# Substitutions in a minibinder against inosine/xanthosine triphosphatase

The target was inosine/xanthosine triphosphatase from Thermoproteus, possibly a single domain of the protein.

Target sequence: MKVCIATSNKAKIEGVLGALKRIGLRGEIETTAWPQDVVPMTLEETVQGAIRRAVSSRRGDCLGVGVEAGFFTAAGVHFGVHVAAVYDGALIAVGASQAFQISEEEYLAFDKRGRGVLAELGTDREKGLVSALTNGAIVRRQLVEEAVYFALVSYMHLSGLKWSR

The binder was a 68-residue minibinder with this starting sequence: MVTFEDVKNEKDVEKVLDKILEYAFQMGDSMTDEEFNKLLEELIEIAREKGATEEQIAELKENAEATI

A model of the two together, with the target as the first chain:
Amino acid sequence: MKVCIATSNKAKIEGVLGALKRIGLRGEIETTAWPQDVVPMTLEETVQGAIRRAVSSRRGDCLGVGVEAGFFTAAGVHFGVHVAAVYDGALIAVGASQAFQISEEEYLAFDKRGRGVLAELGTDREKGLVSALTNGAIVRRQLVEEAVYFALVSYMHLSGLKWSR
Amino acid sequence: MVTFEDVKNEKDVEKVLDKILEYAFQMGDSMTDEEFNKLLEELIEIAREKGATEEQIAELKENAEATI
């Protein structure tokens, strides 16, 4: 099975491969550039970002996969999350990682592009904010894997397909 | 969205640092680490040209590598 992803980010690629393995599929990954974007600050924007990436990544008969990290607010509480979408040319299916609460300072740093608080967190491109919060127990790749896994589960459910095995 | 030209044209050092951070967040999620490090080196040189201190640059580097 050929999978197309609009990213060269290592954590996103490895998370997709992990999800495919977990479902019992072998996939060849083809990547494309995603030139410029904003950090999504709502769940709606995060889901739309994942869908846009999945749709735009599709070439030929590949399964398009999009992964978007973003924030949302519900009941005055700020959360971080990863959302994944898959697209086969006809059906879009979506999944999400665990969501986790973030502080007001963390939220504002990403929303207002503030500098101070992020330097103190010890996060980086591979580990992600989730690693700082869990003292290394969970890293970004694992959240990507969960989001993609559930996007694939939803795809099977909505399409009536069975992942035999 | 902040463009690379927005960064280059800004004269105020504090605003340059803010624009660099926003630009890095916009671009970095879809790059390899190697591509991102190259971009960040370019942005840091702009910050130095605009009068950023080495302390400001060290903080910028840590912030720019932050992600969810």

The site on the target spanned loops, helices and strands. It included loops around T7, D37 and R125, a helical stretch around L118, and strand residues such as F71 and V81.

All structures and effects described here were predicted by computation, and none was tested in an experiment. Each variant added a pair of binder substitutions to the current lead, meaning the best design up to that point.

## M27L+D33L

Predicted affinity for the target was reduced after M27L+D33L. Leucine replaced a flexible methionine in a binder loop and an acidic residue in helix 3. Neither the starting design nor the variant could be placed reliably on the target, so no contacts explained the difference. The starting design remained the current lead.

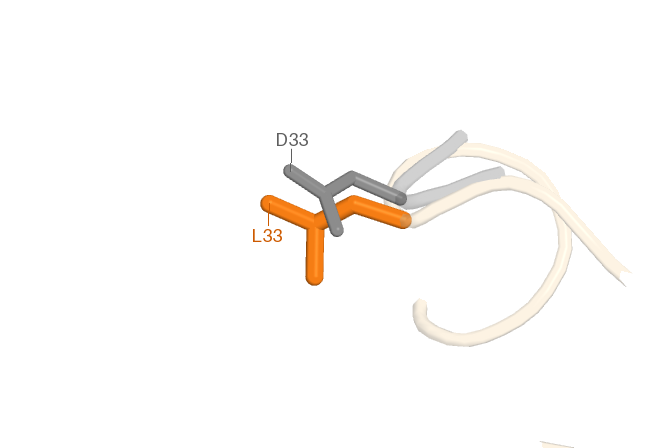
D33L is shown with the old binder laid onto the new pose, the old side chain gray and the new orange; target residues, blue elsewhere, are too distant to appear. Here and below, any dashes link polar atoms that lie close in one sampled model; a bond that most other predictions lack is treated as absent in the text.

## E65G+T67S

The modelled interaction between the target and the E65G+T67S variant suffered. Binder position 65, in helix 4, lost its side chain, and loop position 67 lost a methyl group. Glycine may have loosened the helix, but the binding geometry was uncertain both before and after. The pair was dropped.

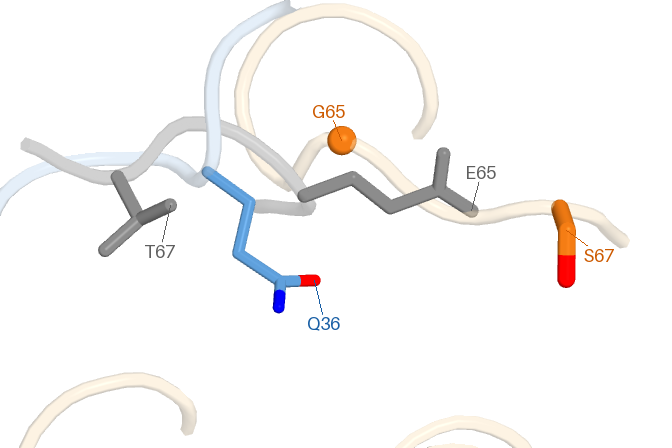
E65G and T67S are shown with target Q36, the old binder laid onto the new pose.

## M27S+N63S

The M27S+N63S variant was predicted to be a far stronger binder than the current lead, and replaced it. A well-defined complex appeared for the first time. Binder S63, in helix 4, sat against target R115, L118 and A119, while loop residue S27 only grazed target D37. The small serine may have let helix 4 approach the target helix more closely, although neither substitution was tested alone.

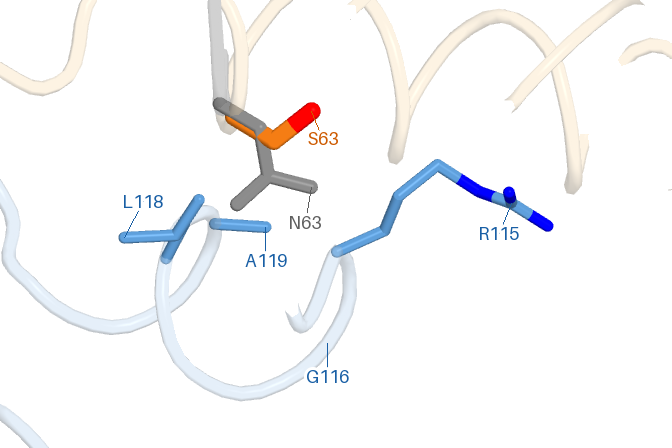
N63S is shown with target R115, G116, L118 and A119.

## E62V+A64P

Within the binder, E62V+A64P sharply decreased computed affinity. In helix 4, E62 had rested on target A119, and A64 had lightly touched target R125. The variant had no dependable placement and was discarded. Proline lacks the backbone NH that a helix needs, so it may have distorted the segment carrying binder S63; valine is also a poor helix former.

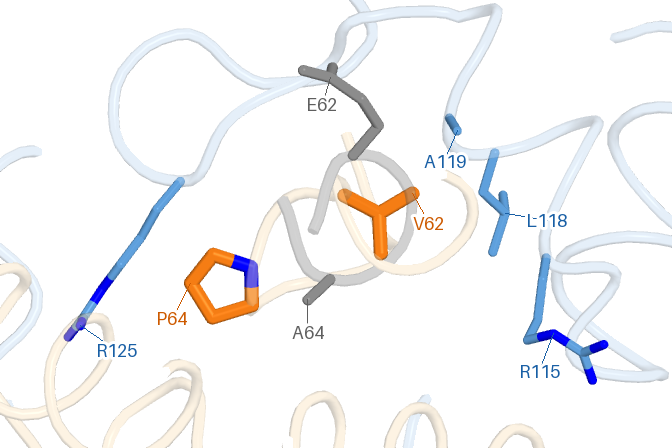
E62V and A64P are shown with target R115, L118, A119 and R125.

## G28A+F36Q

Modelling suggested that, upon G28A+F36Q, the binder lost much of its affinity. The backbone of its loop residue G28 had hydrogen-bonded to target D37 and R125, and F36 in helix 3 had lain against that same arginine. Afterwards the binding mode was unclear. Alanine may have restricted a loop shape open to glycine, and glutamine removed an aromatic face suited to arginine. The current lead stood.

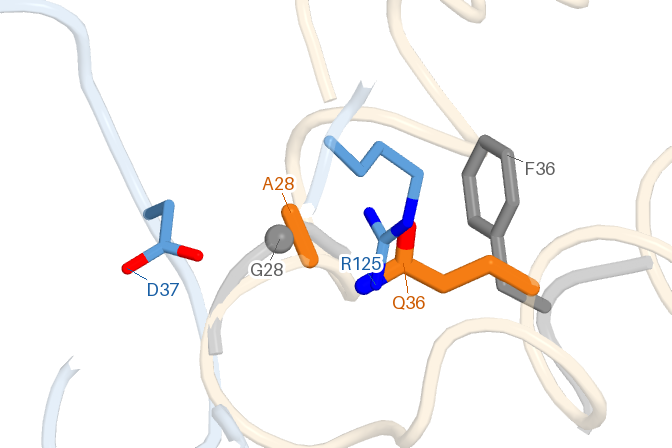
G28A and F36Q are overlaid on the earlier pose with target D37 and R125.

## Q26D+D29E

Predicted affinity fell steeply after Q26D+D29E, and neither substitution was kept. Binder Q26, in helix 2, had shared a backbone hydrogen bond with target D37. Binder loop residue D29 had formed salt bridges with target K12 and R53, hydrogen-bonded to T7 and lain against W34. No convincing complex remained. Glutamate preserved the charge but may have been too long for this niche, while aspartate at 26 may have been repelled by target D37.

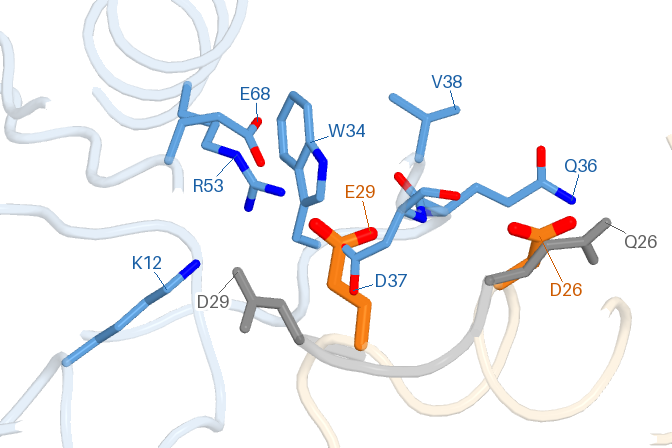
Q26D and D29E are overlaid on the earlier pose with target K12, W34, D37, R53 and their neighbours.

## F25D+L60Y

The computed interaction between the target and the F25D+L60Y variant suffered badly. In binder helix 2, F25 had nestled among target V39, F110, R113 and L118, whereas L60 in helix 4 had only brushed target R115. The variant lacked a settled position and was set aside. Putting a carboxylate into a largely hydrophobic patch seemed the likelier cause, though the bulkier tyrosine could have contributed.

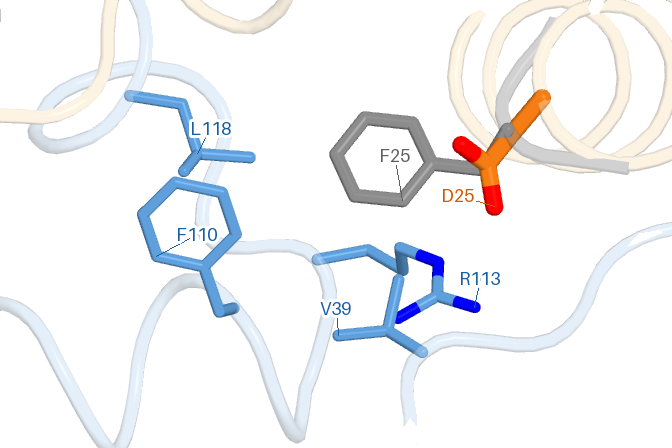
F25D is overlaid on the earlier pose with target V39, F110, R113 and L118.

## D33I+S63V

The D33I+S63V variant was predicted to bind far more weakly than the current lead, which was retained. Isoleucine removed the helix 3 carboxylate that had formed a salt bridge with target R125. Valine put a branched side chain where binder S63 had fitted against target R115, L118 and A119. Either the lost charge or crowding could explain why the variant could not be positioned reliably.

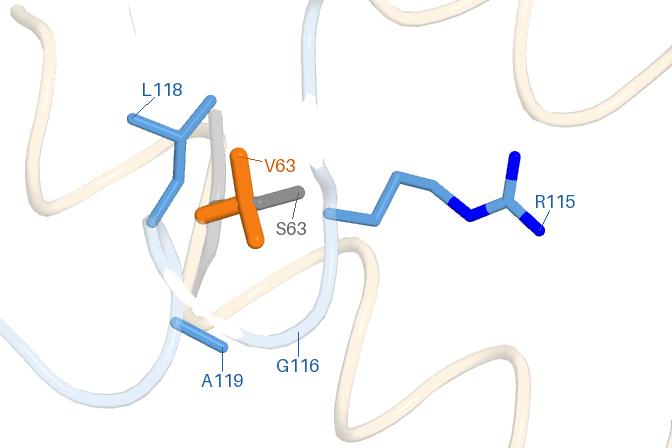
S63V is overlaid on the earlier pose with target R115, G116, L118 and A119.

## D18Y+E65D

Within the binder, D18Y+E65D greatly decreased expected affinity. D18, in helix 2, had paired with the positive charge of target R115. Binder E65 had lain against target D124 and hydrogen-bonded to the backbone of R125 through both its backbone and its side chain. Tyrosine could not supply the salt bridge, and aspartate may have been too short to reach the target backbone. The variant gave no trustworthy complex and was dropped.

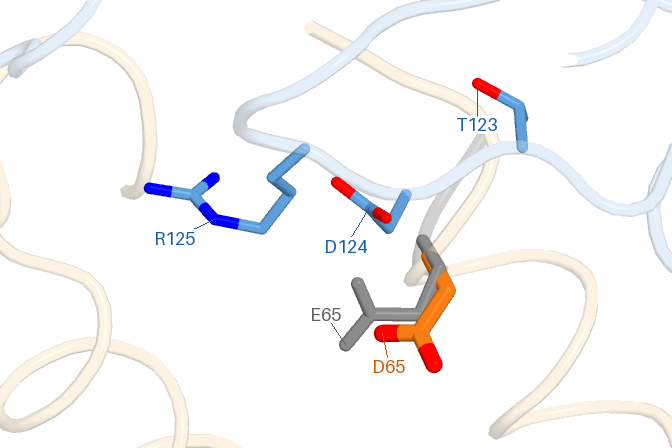
E65D is overlaid on the earlier pose with target T123, D124 and R125.

## M31K+F36W

Modelling suggested that, upon M31K+F36W, the binder gained affinity, and this variant became the current lead. Binder W36 rested on target R125, as phenylalanine had. In the binder loop, M31 had skimmed target S8 and R125, and K31 skimmed only S8.

Elsewhere, binder S30 gained contact with target P35, and binder I68 formed a backbone hydrogen bond with target V130, although binder E65 came near the like charge of target D124. The broader indole ring may have suited arginine better, but its effect was not isolated.

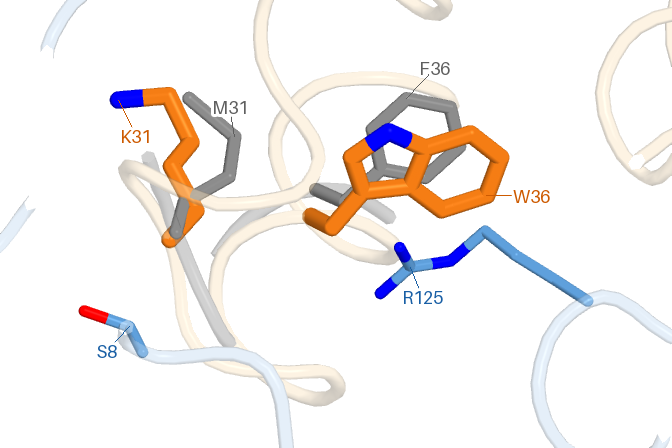
M31K and F36W are shown with target S8 and R125.

## S27P+E59K

Computed affinity was greatly reduced after S27P+E59K. Binder S27 had made only marginal contact with target D37, but E59 in helix 4 had lain against target R115 and G116 and formed a salt bridge with the arginine. Lysine probably turned that attraction into repulsion, and proline may have reshaped the loop. The variant's placement was uncertain, and it was not kept.

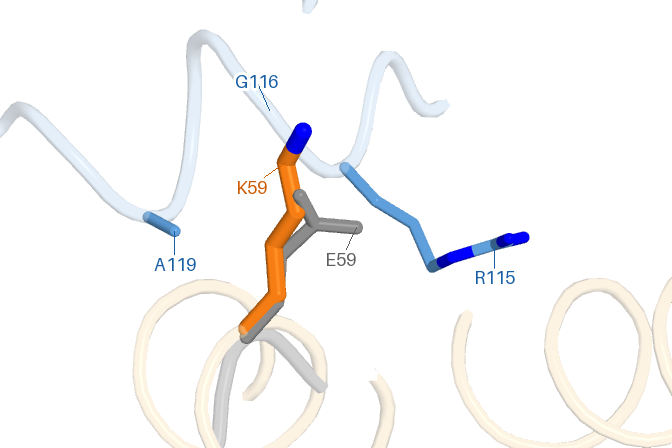
E59K is overlaid on the earlier pose with target R115, G116 and A119.

## D29Y+D33Y

The predicted interaction between the target and the D29Y+D33Y variant suffered severely. The binder gave up the carboxylates that had paired with target K12 and R53 from position 29, and with target R125 from position 33. A large neutral ring was probably a poor fit for the charged niche around position 29. No clear binding mode emerged, and the current lead stayed.

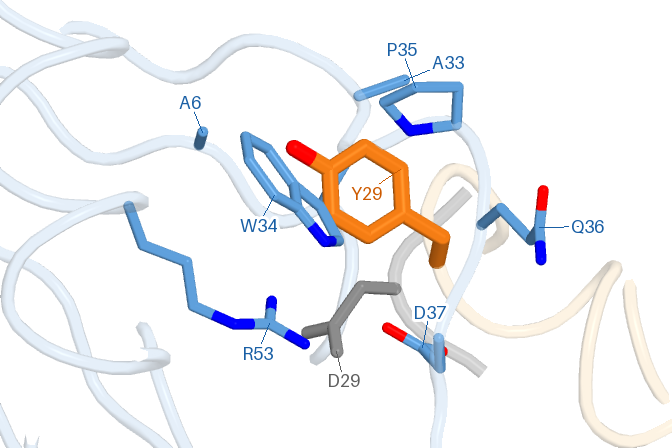
D29Y is overlaid on the earlier pose with target A6, A33 through D37, and R53.

## E22A+K31R

The E22A+K31R variant was modelled as a far weaker binder than the current lead and was discarded. Binder E22, in helix 2, had formed a salt bridge with target R113, while K31 had scarcely reached target S8. The variant had no reliable bound geometry. Since arginine preserved the charge at a lightly engaged position, losing the salt bridge was the more plausible cause.

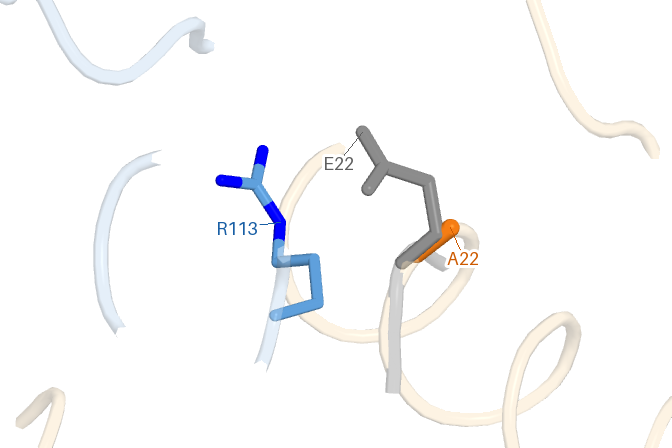
E22A is overlaid on the earlier pose with target R113.

## Q26N+K31Y

Within the binder, Q26N+K31Y greatly increased predicted affinity, and both substitutions were carried forward. Like Q26, the shorter N26 lay against target Q36 and shared a backbone hydrogen bond with D37, but it also packed against D37. Binder position 31 exchanged its faint contact with target S8 for a hydrogen bond to target R125, made by the binder backbone rather than the tyrosine side chain.

Binder M1 gained contact with target D37 and V38, and binder Y23 with target Q36. Binder G28 and D29 lost their backbone hydrogen bonds to target D37, but D29 also escaped that residue's negative charge. The benefit may therefore have come from a resettling of the loop, which could not be assigned to either substitution alone.

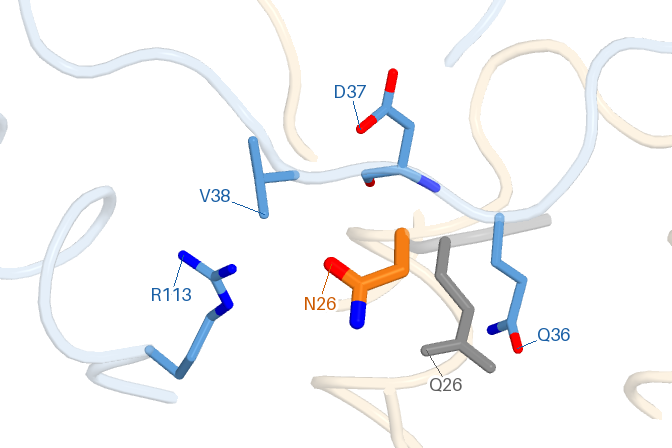
Q26N is shown with target Q36, D37, V38 and R113.

## Y23L+A66S

Modelling suggested that, upon Y23L+A66S, the binder lost affinity. In helix 2, Y23 had leaned on target Q36 and hydrogen-bonded to it through the backbone, whereas L23 hardly reached it. In the binder's terminal loop, A66 had contacted target F110 and L118. S66 kept L118 and hydrogen-bonded to its backbone, but lost F110.

New hydrogen bonds joined binder T67 and I68 to target R140. However, binder S27 lost its hydrogen bond to target Q36, and binder E59 and E65 lost packing against target G116 and R125, respectively. The added polar contacts apparently did not repay the losses, and the current lead was retained.

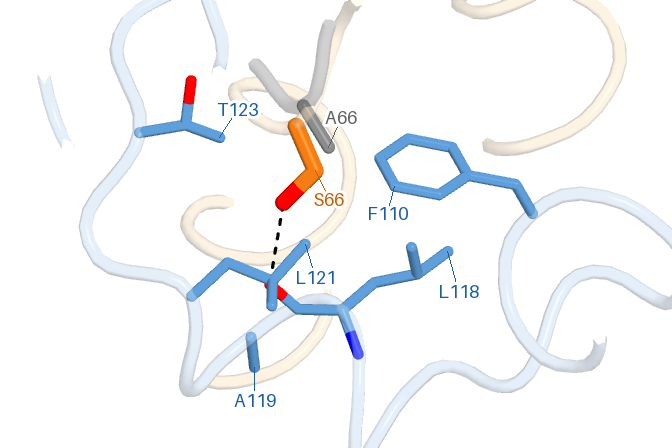
A66S is shown with target F110, L118, A119, L121 and T123.

## D29R+E59Y

Expected affinity dropped sharply after D29R+E59Y. Arginine put a long, positive side chain where binder D29 had paired with target K12 and R53, probably causing both repulsion and crowding. Tyrosine removed the charge with which binder E59 had engaged target R115. The variant could not be placed with any certainty and was not adopted.

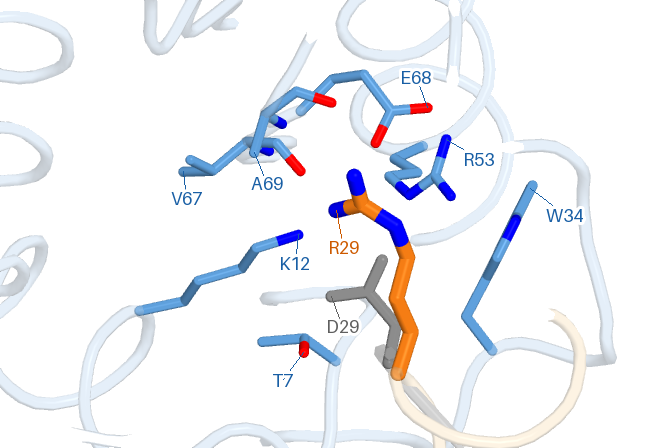
D29R is overlaid on the earlier pose with target T7, K12, W34, R53 and V67 through A69.

## The final design

The best design overall was the Q26N+K31Y variant, which differed from the start by Q26N+S27 in the sense of neighbouring changes Q26N and M27S, together with M31Y, F36W and N63S. It was predicted to bind far more strongly than the starting design, through a confidently modelled interface.

Final sequence: MVTFEDVKNEKDVEKVLDKILEYAFNSGDSYTDEEWNKLLEELIEIAREKGATEEQIAELKESAEATI

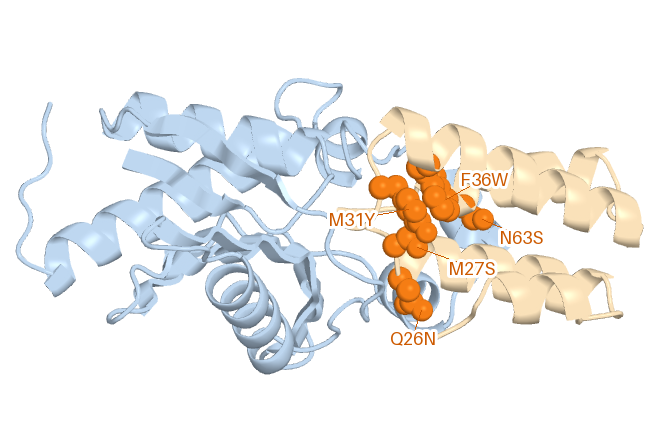
The whole final complex is shown with the target pale blue, the binder pale orange and the side chains that differ from the start as orange spheres.

## What this target wants from a binder

The predictions favored acidic binder residues facing the target's basic ones: D29 against target K12 and R53, E22 against target R113, and E14, D18 and E59 around target R115. Every variant that replaced D29 fared far worse, even with glutamate. Because substitutions came in pairs, such preferences at single positions remained inferences.

For packing, the models favored aromatic binder residues, with F25 in the target's V39, F110 and L118 patch, W36 on target R125 and Y23 on target Q36. Small side chains, binder S63 and A66, suited the surface around target L118. A short neutral amide at 26, serine at 27, glycine at 28 and tyrosine at 31 accompanied the best arrangement of the binder loop. Near the binder's end, E65 hydrogen-bonded to the backbone of target R125, and the hydrophobic I68, never varied, lay against the target strands around F71 and V81.

The predictions argued against removing or reversing the paired negative charges, placing polar groups against the hydrophobic patch, enlarging binder position 63, and introducing proline into helix 4 or the binding loop.